Nanobody design against a Stress responsive A/B Barrel Domain

The target is the Stress responsive A/B Barrel Domain from Eubacteriales.

Target sequence: MIRHISIFFIKEEMKSKLPELLETLKTCTENVNVTSYMTGTDCMPRPAEKVPGLPEFGDMVQVIDFVDRKEAEQYPTHPAHQKLMQEIGYAVDKVVAIDVEG

Starting nanobody, numbered sequentially rather than by an antibody scheme: QVQLVESGGGLVQAGGSLRLSCAASGYTISVYVMGWYRQAPGKERELVAGIDWGGSDTYYADSVKGRFTISRDNAKNTVYLQMNSLKPEDTAVYYCAAIDYFMRGYRYWGQGTQVTVSS

All structures and outcomes described here are computed predictions, and none comes from a measurement.

Step 1. Phe102Arg replaces a ring in the binder's CDR3 loop that sits among target Phe8, His81, Met85, Ile88, Val92 and Val95. The swap is predicted to diminish binding sharply, and the starting design remains the parent, the best design so far. The variant has no reliable placement on the target. This patch is mostly nonpolar, so burying a charge in it is probably costly.

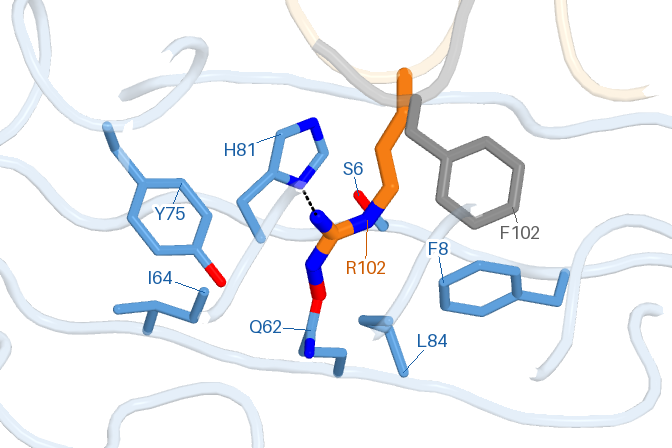
Phe102Arg, with the old side chain in gray, the new one in orange and target residues including Phe8, Ile64 and His81 in blue. Here and below, any dashes link polar atoms that lie close in one sampled model; the text counts only contacts that most of the models share.

Step 2. Arg104Asn puts a short, neutral amide in place of the CDR3 arginine that forms a salt bridge with target Asp99. It is predicted to be strongly deleterious. No dependable bound arrangement emerges, plausibly because asparagine has neither the charge nor the reach to pair with the aspartate.

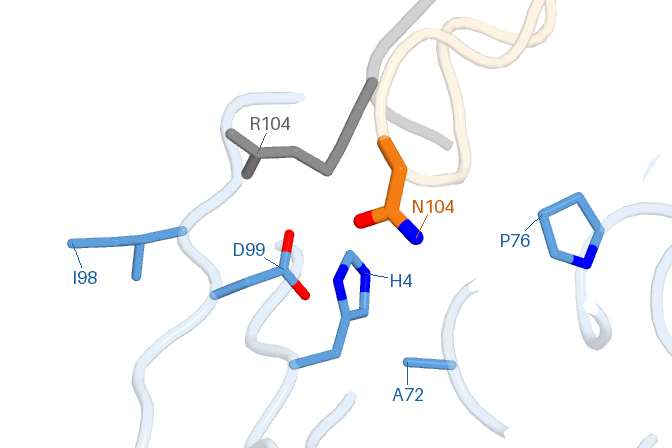
Arg104Asn, shown with target His4, Ile98 and Asp99.

Step 3. Arg104Lys exchanges the same partner of target Asp99 for another positively charged residue. Binding is predicted to diminish greatly, and the geometry of the complex becomes uncertain. Charge alone seems insufficient. Arginine's flat guanidinium group reaches farther than lysine's amine and can donate paired hydrogen bonds to a carboxylate, either of which may matter here.

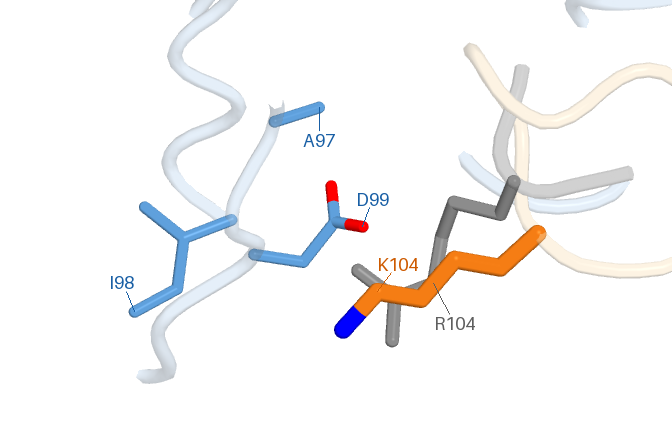
Arg104Lys beside target Ala97, Ile98 and Asp99.

Step 4. Tyr27Ser shortens a residue in the binder's CDR1 that lies against Gln82 and Gln86 on a target helix. The predicted effect is highly deleterious, with no trustworthy docking of the variant. Serine retains a hydroxyl but probably cannot cover the two glutamines as the broad tyrosine ring does.

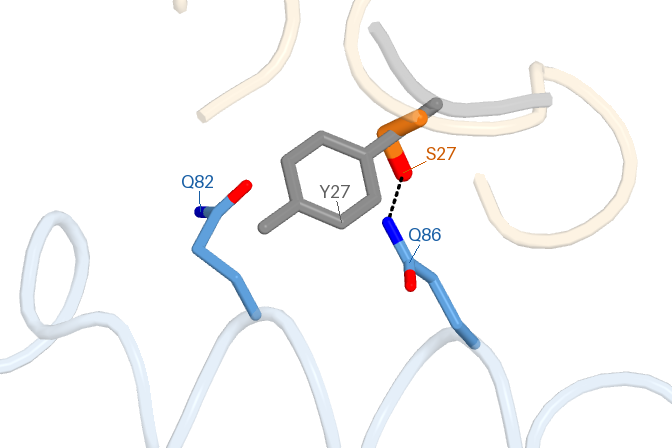
Tyr27Ser with target Gln82 and Gln86.

Step 5. Tyr108Arg changes the CDR3 tyrosine that hydrogen-bonds to the backbone of target Pro76. This is predicted to diminish binding severely, and the nanobody's position is left unresolved. Arginine can also donate hydrogen bonds, but a flexible, charged chain may be a poor substitute for a hydroxyl held in place by a rigid ring.

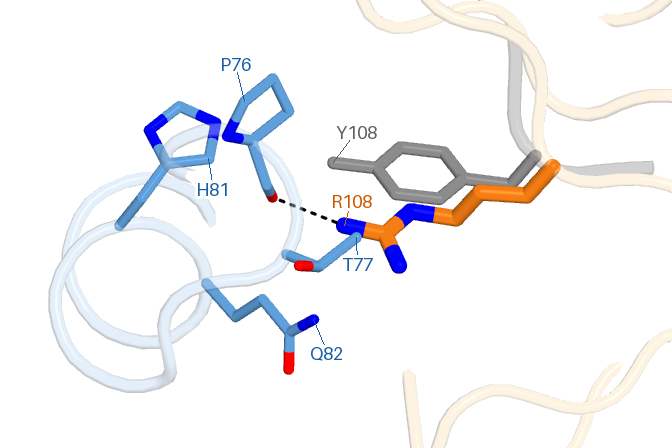
Tyr108Arg near target Pro76, Thr77, His81 and Gln82.

Step 6. Val31Ala trims a CDR1 side chain that rests on target Met85 and Gly89. The swap is predicted to be deleterious, and the complex cannot be modelled with confidence. A glycine leaves room on a helix surface, and valine's branched side chain likely fills that room better than alanine's lone methyl.

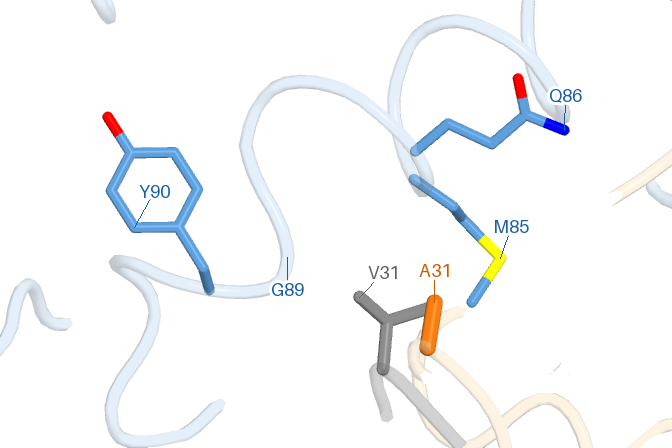
Val31Ala with target Met85, Gln86, Gly89 and Tyr90.

Step 7. Tyr106Ile puts a branched aliphatic residue where a CDR3 ring leans on target Pro76 and Thr77. Predicted binding diminishes steeply. No convincing binding mode is found. Aromatic faces often stack well on proline, which suggests that this site needs a particular shape as well as nonpolar surface.

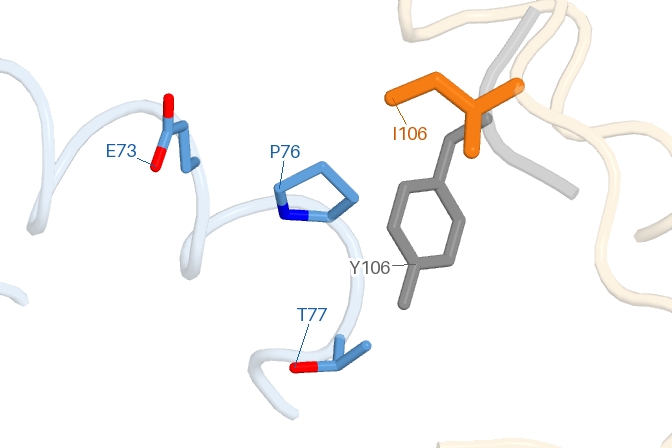
Tyr106Ile alongside target Glu73, Pro76 and Thr77.

Step 8. Asp100Arg reverses the charge of a CDR3 residue that hydrogen-bonds to target His81 and touches Met85. It is predicted to be very deleterious, and the variant's own orientation on the target is in doubt. Arginine cannot accept a hydrogen bond from histidine as aspartate can, and its bulk may also crowd the helix.

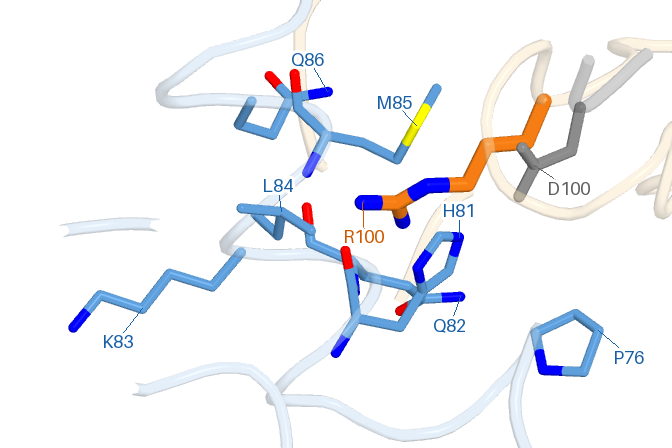
Asp100Arg laid onto the parent's pose, with target His81, Gln82 and Met85.

Step 9. Tyr27Phe removes only the hydroxyl from the CDR1 ring that contacts target Gln82 and Gln86. The swap is predicted to diminish binding, though less than serine does. Here too the placement is unreliable. The comparison suggests that the ring supplies part of the benefit and that its polar tip also suits the glutamines, although the parent shows no hydrogen bond from that tip to the target.

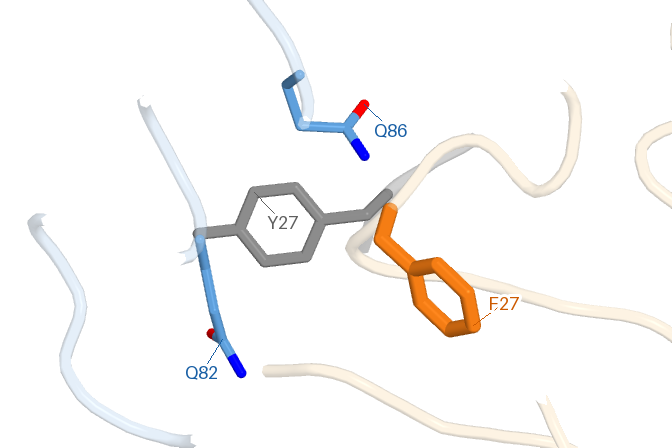
Tyr27Phe superimposed on the parent's pose, next to target Gln82 and Gln86.

Step 10. Tyr108Ile sets a purely nonpolar side chain at the binder position that bonds to the backbone of target Pro76. The prediction is deleterious, but less so than for arginine. Ile108 makes no consistent contact with the target, probably because it is shorter and its side chain has no hydrogen-bond donor.

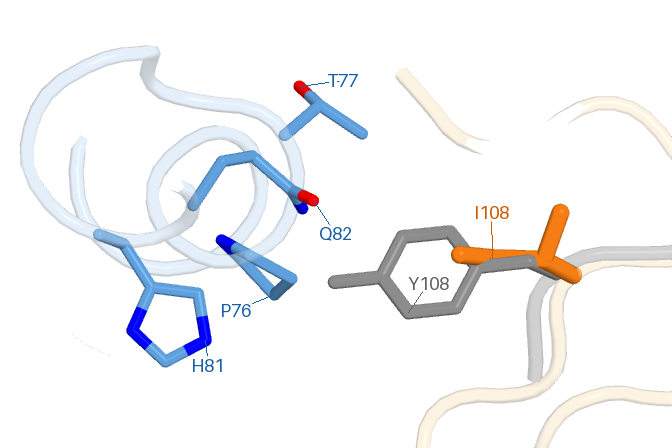
Tyr108Ile with target Pro76, Thr77, His81 and Gln82.

Step 11. Met103Trp enlarges a CDR3 residue nestled against target His4, Tyr75, Pro76 and His81. It is predicted to boost binding, and the variant becomes the parent. Trp103 keeps those neighbors and also reaches Ile64 and Phe66 on a target strand. Beside it, binder Phe102 gains contact with target Gly89 and loses His81. The broad indole likely fills a largely aromatic pocket that methionine only partly occupies.

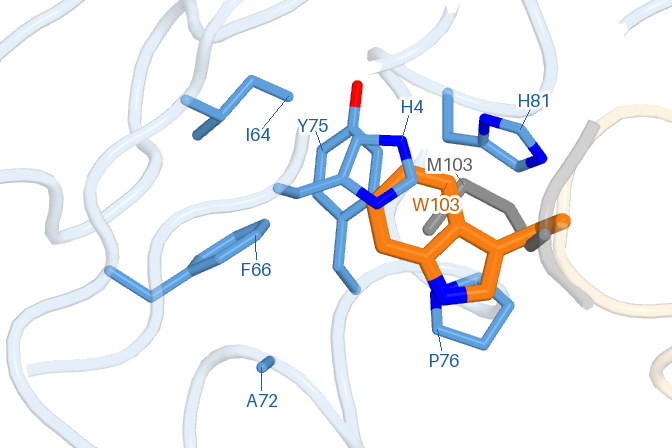
Met103Trp among target His4, Ile64, Phe66, Tyr75, Pro76 and His81.

Step 12. Arg104Pro, made on the Trp103 parent, replaces the arginine that both lies against target Asp99 and pairs with its charge. The swap is predicted to be severely deleterious, leaving no well-defined complex. Like asparagine and lysine, proline lacks the guanidinium group, which is the simplest shared explanation. Its constrained backbone may additionally distort CDR3.

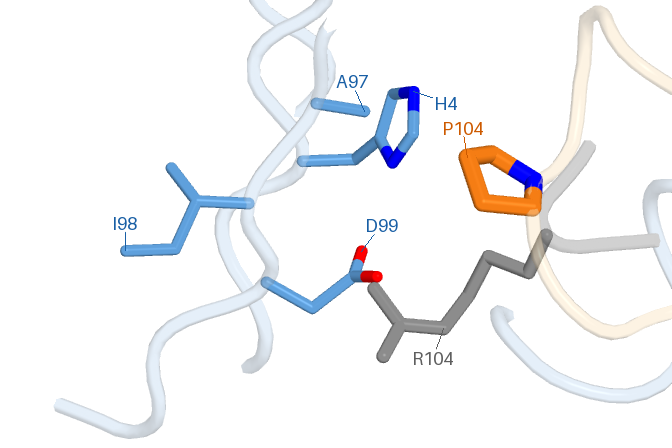
Arg104Pro near target His4, Ala97, Ile98 and Asp99.

Step 13. Tyr27Lys introduces a long, charged chain where the CDR1 ring covers target Gln82 and Gln86. Binding is predicted to diminish. Lys27 only grazes the glutamines. Elsewhere, binder Trp53 gains contact with target Val92, while binder Trp103 loses target Ile64. Taken with serine and phenylalanine, this points to a preference for a flat ring with a polar tip.

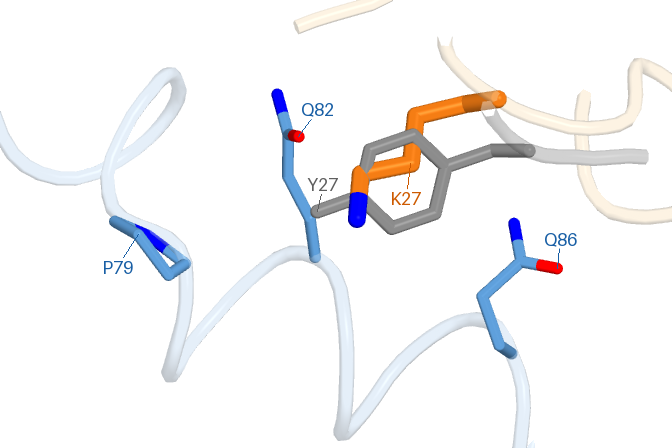
Tyr27Lys with target Pro79, Gln82 and Gln86.

Step 14. Tyr108Gly removes a binder side chain that, in the current parent, hydrogen-bonds to target Gln82 as well as the Pro76 backbone. This is predicted to be deleterious. Glycine has no lasting hold on the target, and CDR1 loosens too: Tyr27 leaves target Gln86, Thr28 loses its backbone hydrogen bond to that residue, and Tyr32 loses its bond to target Gln82. Tyr108 may therefore help seat both loops.

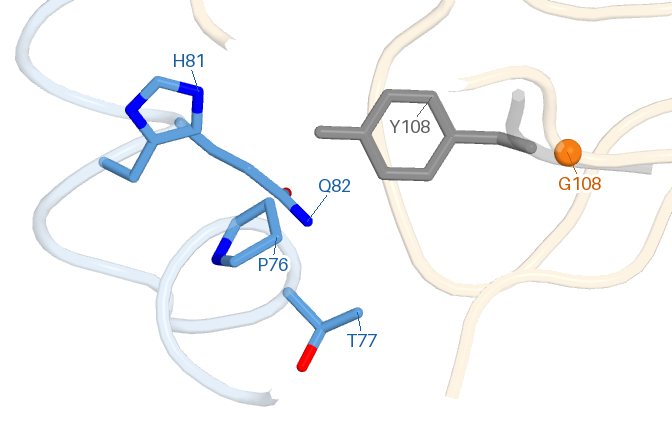
Tyr108Gly beside target Pro76, Thr77, His81 and Gln82.

Step 15. Phe102Ile trades an aromatic ring for a smaller, branched side chain at the CDR3 position now touching target Phe8, Met85, Ile88, Gly89, Val92 and Val95. The swap is predicted to be beneficial and is carried forward with Trp103. Ile102 retains Phe8, Met85, Ile88 and Val92 without adding a partner, so the contacts alone do not explain the gain. Set against the arginine result, it suggests that the patch needs a nonpolar residue but not necessarily a ring.

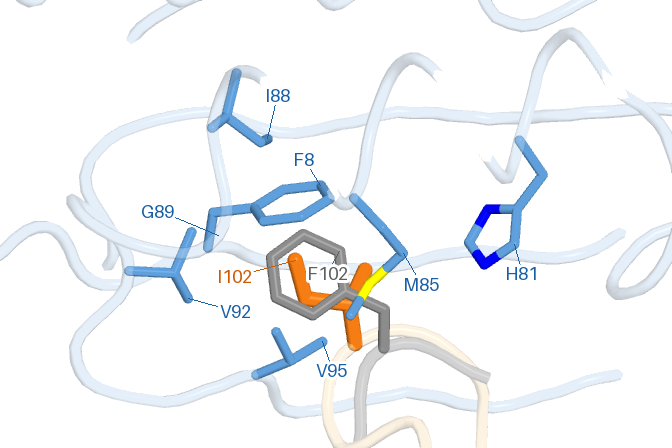
Phe102Ile among target Phe8, Met85, Ile88, Val92 and Val95.

Step 16. Trp103Met restores the original CDR3 residue in the Ile102 parent, where tryptophan contacts target His4, Ile64, Phe66, Tyr75, Pro76 and His81. The reversion is predicted to diminish binding. Methionine falls short of Ile64 and Phe66, while binder Ile102 picks up target His81 and loses Val92. Tryptophan is thus favored with either neighbor at position 102, supporting the idea that reaching the strand matters.

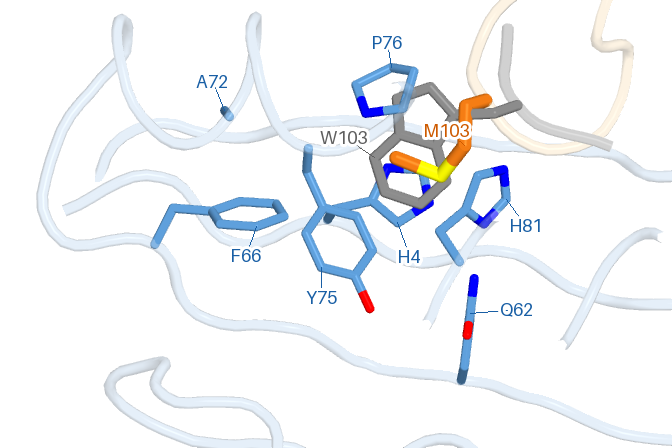
Trp103Met with target His4, Phe66, Tyr75, Pro76 and His81.

Step 17. Tyr32His places a smaller ring at a CDR1 position that hydrogen-bonds to target Gln82 and rests on Met85. A deleterious effect is predicted. His32 keeps Met85 but not the bond to Gln82, probably for lack of reach. Binder Tyr27 also parts from target Gln82, binder Val31 from target Met85, and binder Tyr101 loses a hydrogen bond to the backbone of target Gly89.

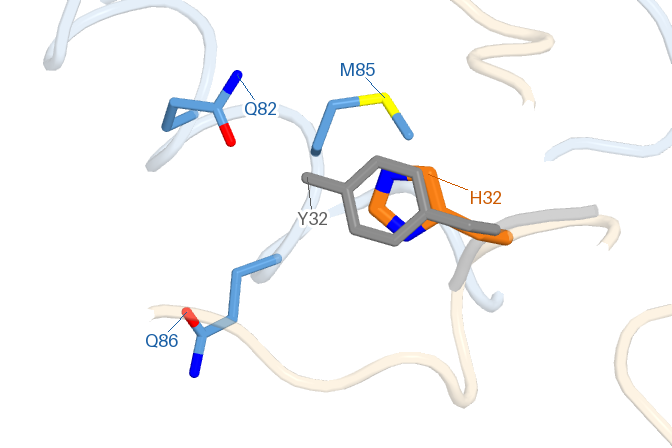
Tyr32His near target Gln82, Met85 and Gln86.

Step 18. Tyr106Arg brings a positive charge to the CDR3 position lying over target Pro76 and Thr77. It is predicted to diminish binding. Arg106 stays against Pro76 and forms a hydrogen bond to the backbone of target Glu73, but no longer touches Thr77. The new bond apparently does not make up for the ring's fit, consistent with the isoleucine result.

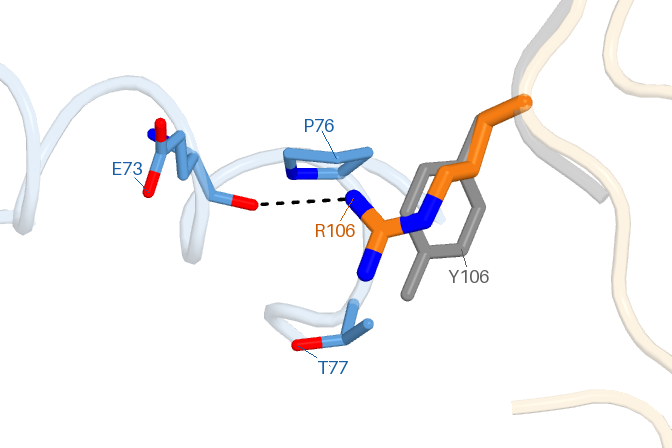
Tyr106Arg with target Glu73, Pro76 and Thr77.

Step 19. Thr28Lys+Tyr101Thr alters two binder loops. In CDR1, Thr28 hydrogen-bonds to target Gln86 through both backbone and side chain. In CDR3, Tyr101 bonds to the backbone of target Gly89 and touches Val92. Together the swaps are predicted to boost binding, and both are kept. Lys28 retains only the backbone bond to Gln86, and Thr101 just brushes target Val95. These reduced contacts do not account for the improvement, and neither swap can be credited separately.

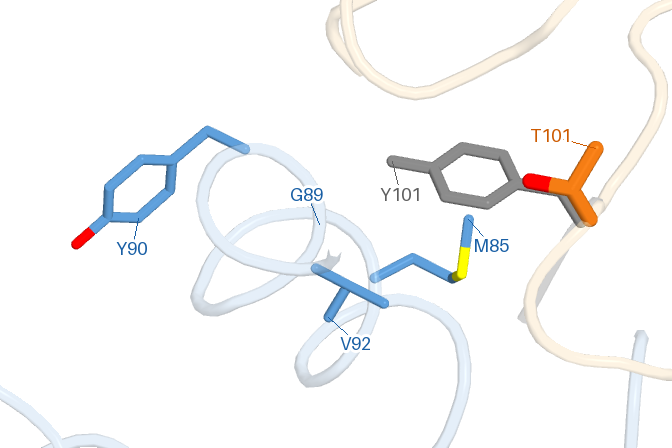
The Tyr101Thr swap with target Met85, Gly89, Tyr90 and Val92.

The best design overall is Thr28Lys+Tyr101Thr+Phe102Ile+Met103Trp, which is predicted to bind far better than the starting nanobody and has a confidently modelled interface.

Final sequence: QVQLVESGGGLVQAGGSLRLSCAASGYKISVYVMGWYRQAPGKERELVAGIDWGGSDTYYADSVKGRFTISRDNAKNTVYLQMNSLKPEDTAVYYCAAIDTIWRGYRYWGQGTQVTVSS

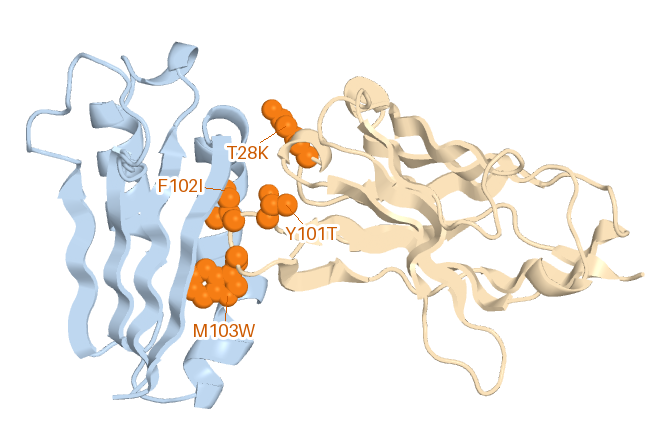
The whole final complex, with the target in pale blue, the binder in pale orange and the side chains that differ from the start as orange spheres.

Against this target, the predictions favor a nonpolar CDR3 center surrounded by specific polar contacts. Binder position 103 does best with tryptophan, which spans from target Tyr75, Pro76 and His81 to the strand residues Ile64 and Phe66. Position 102 calls for a hydrophobic side chain against target Phe8, Met85, Val92 and Val95, with isoleucine preferred to phenylalanine. On either side, the predictions favor binder Asp100 for its hydrogen bond to target His81 and binder Arg104 for its salt bridge to target Asp99.

Along the target's helices, the favored side chains are mostly tyrosines: binder Tyr106 over Pro76 and Thr77, Tyr108 bonded to the Pro76 backbone and Gln82, Tyr32 bonded to Gln82, and Tyr27 across Gln82 and Gln86. Binder Val31 adds a compact nonpolar contact by target Met85 and Gly89, and position 28 holds target Gln86 through its backbone. Lys28 and Thr101 are supported only as a pair.

The predictions argue against arginine at binder positions 100, 102, 106 and 108, against shrinking Val31 or Trp103, and against replacing those four tyrosines. Even the conservative swaps Arg104Lys and Tyr27Phe are expected to weaken binding, so at these sites keeping the charge or the ring appears not to be enough.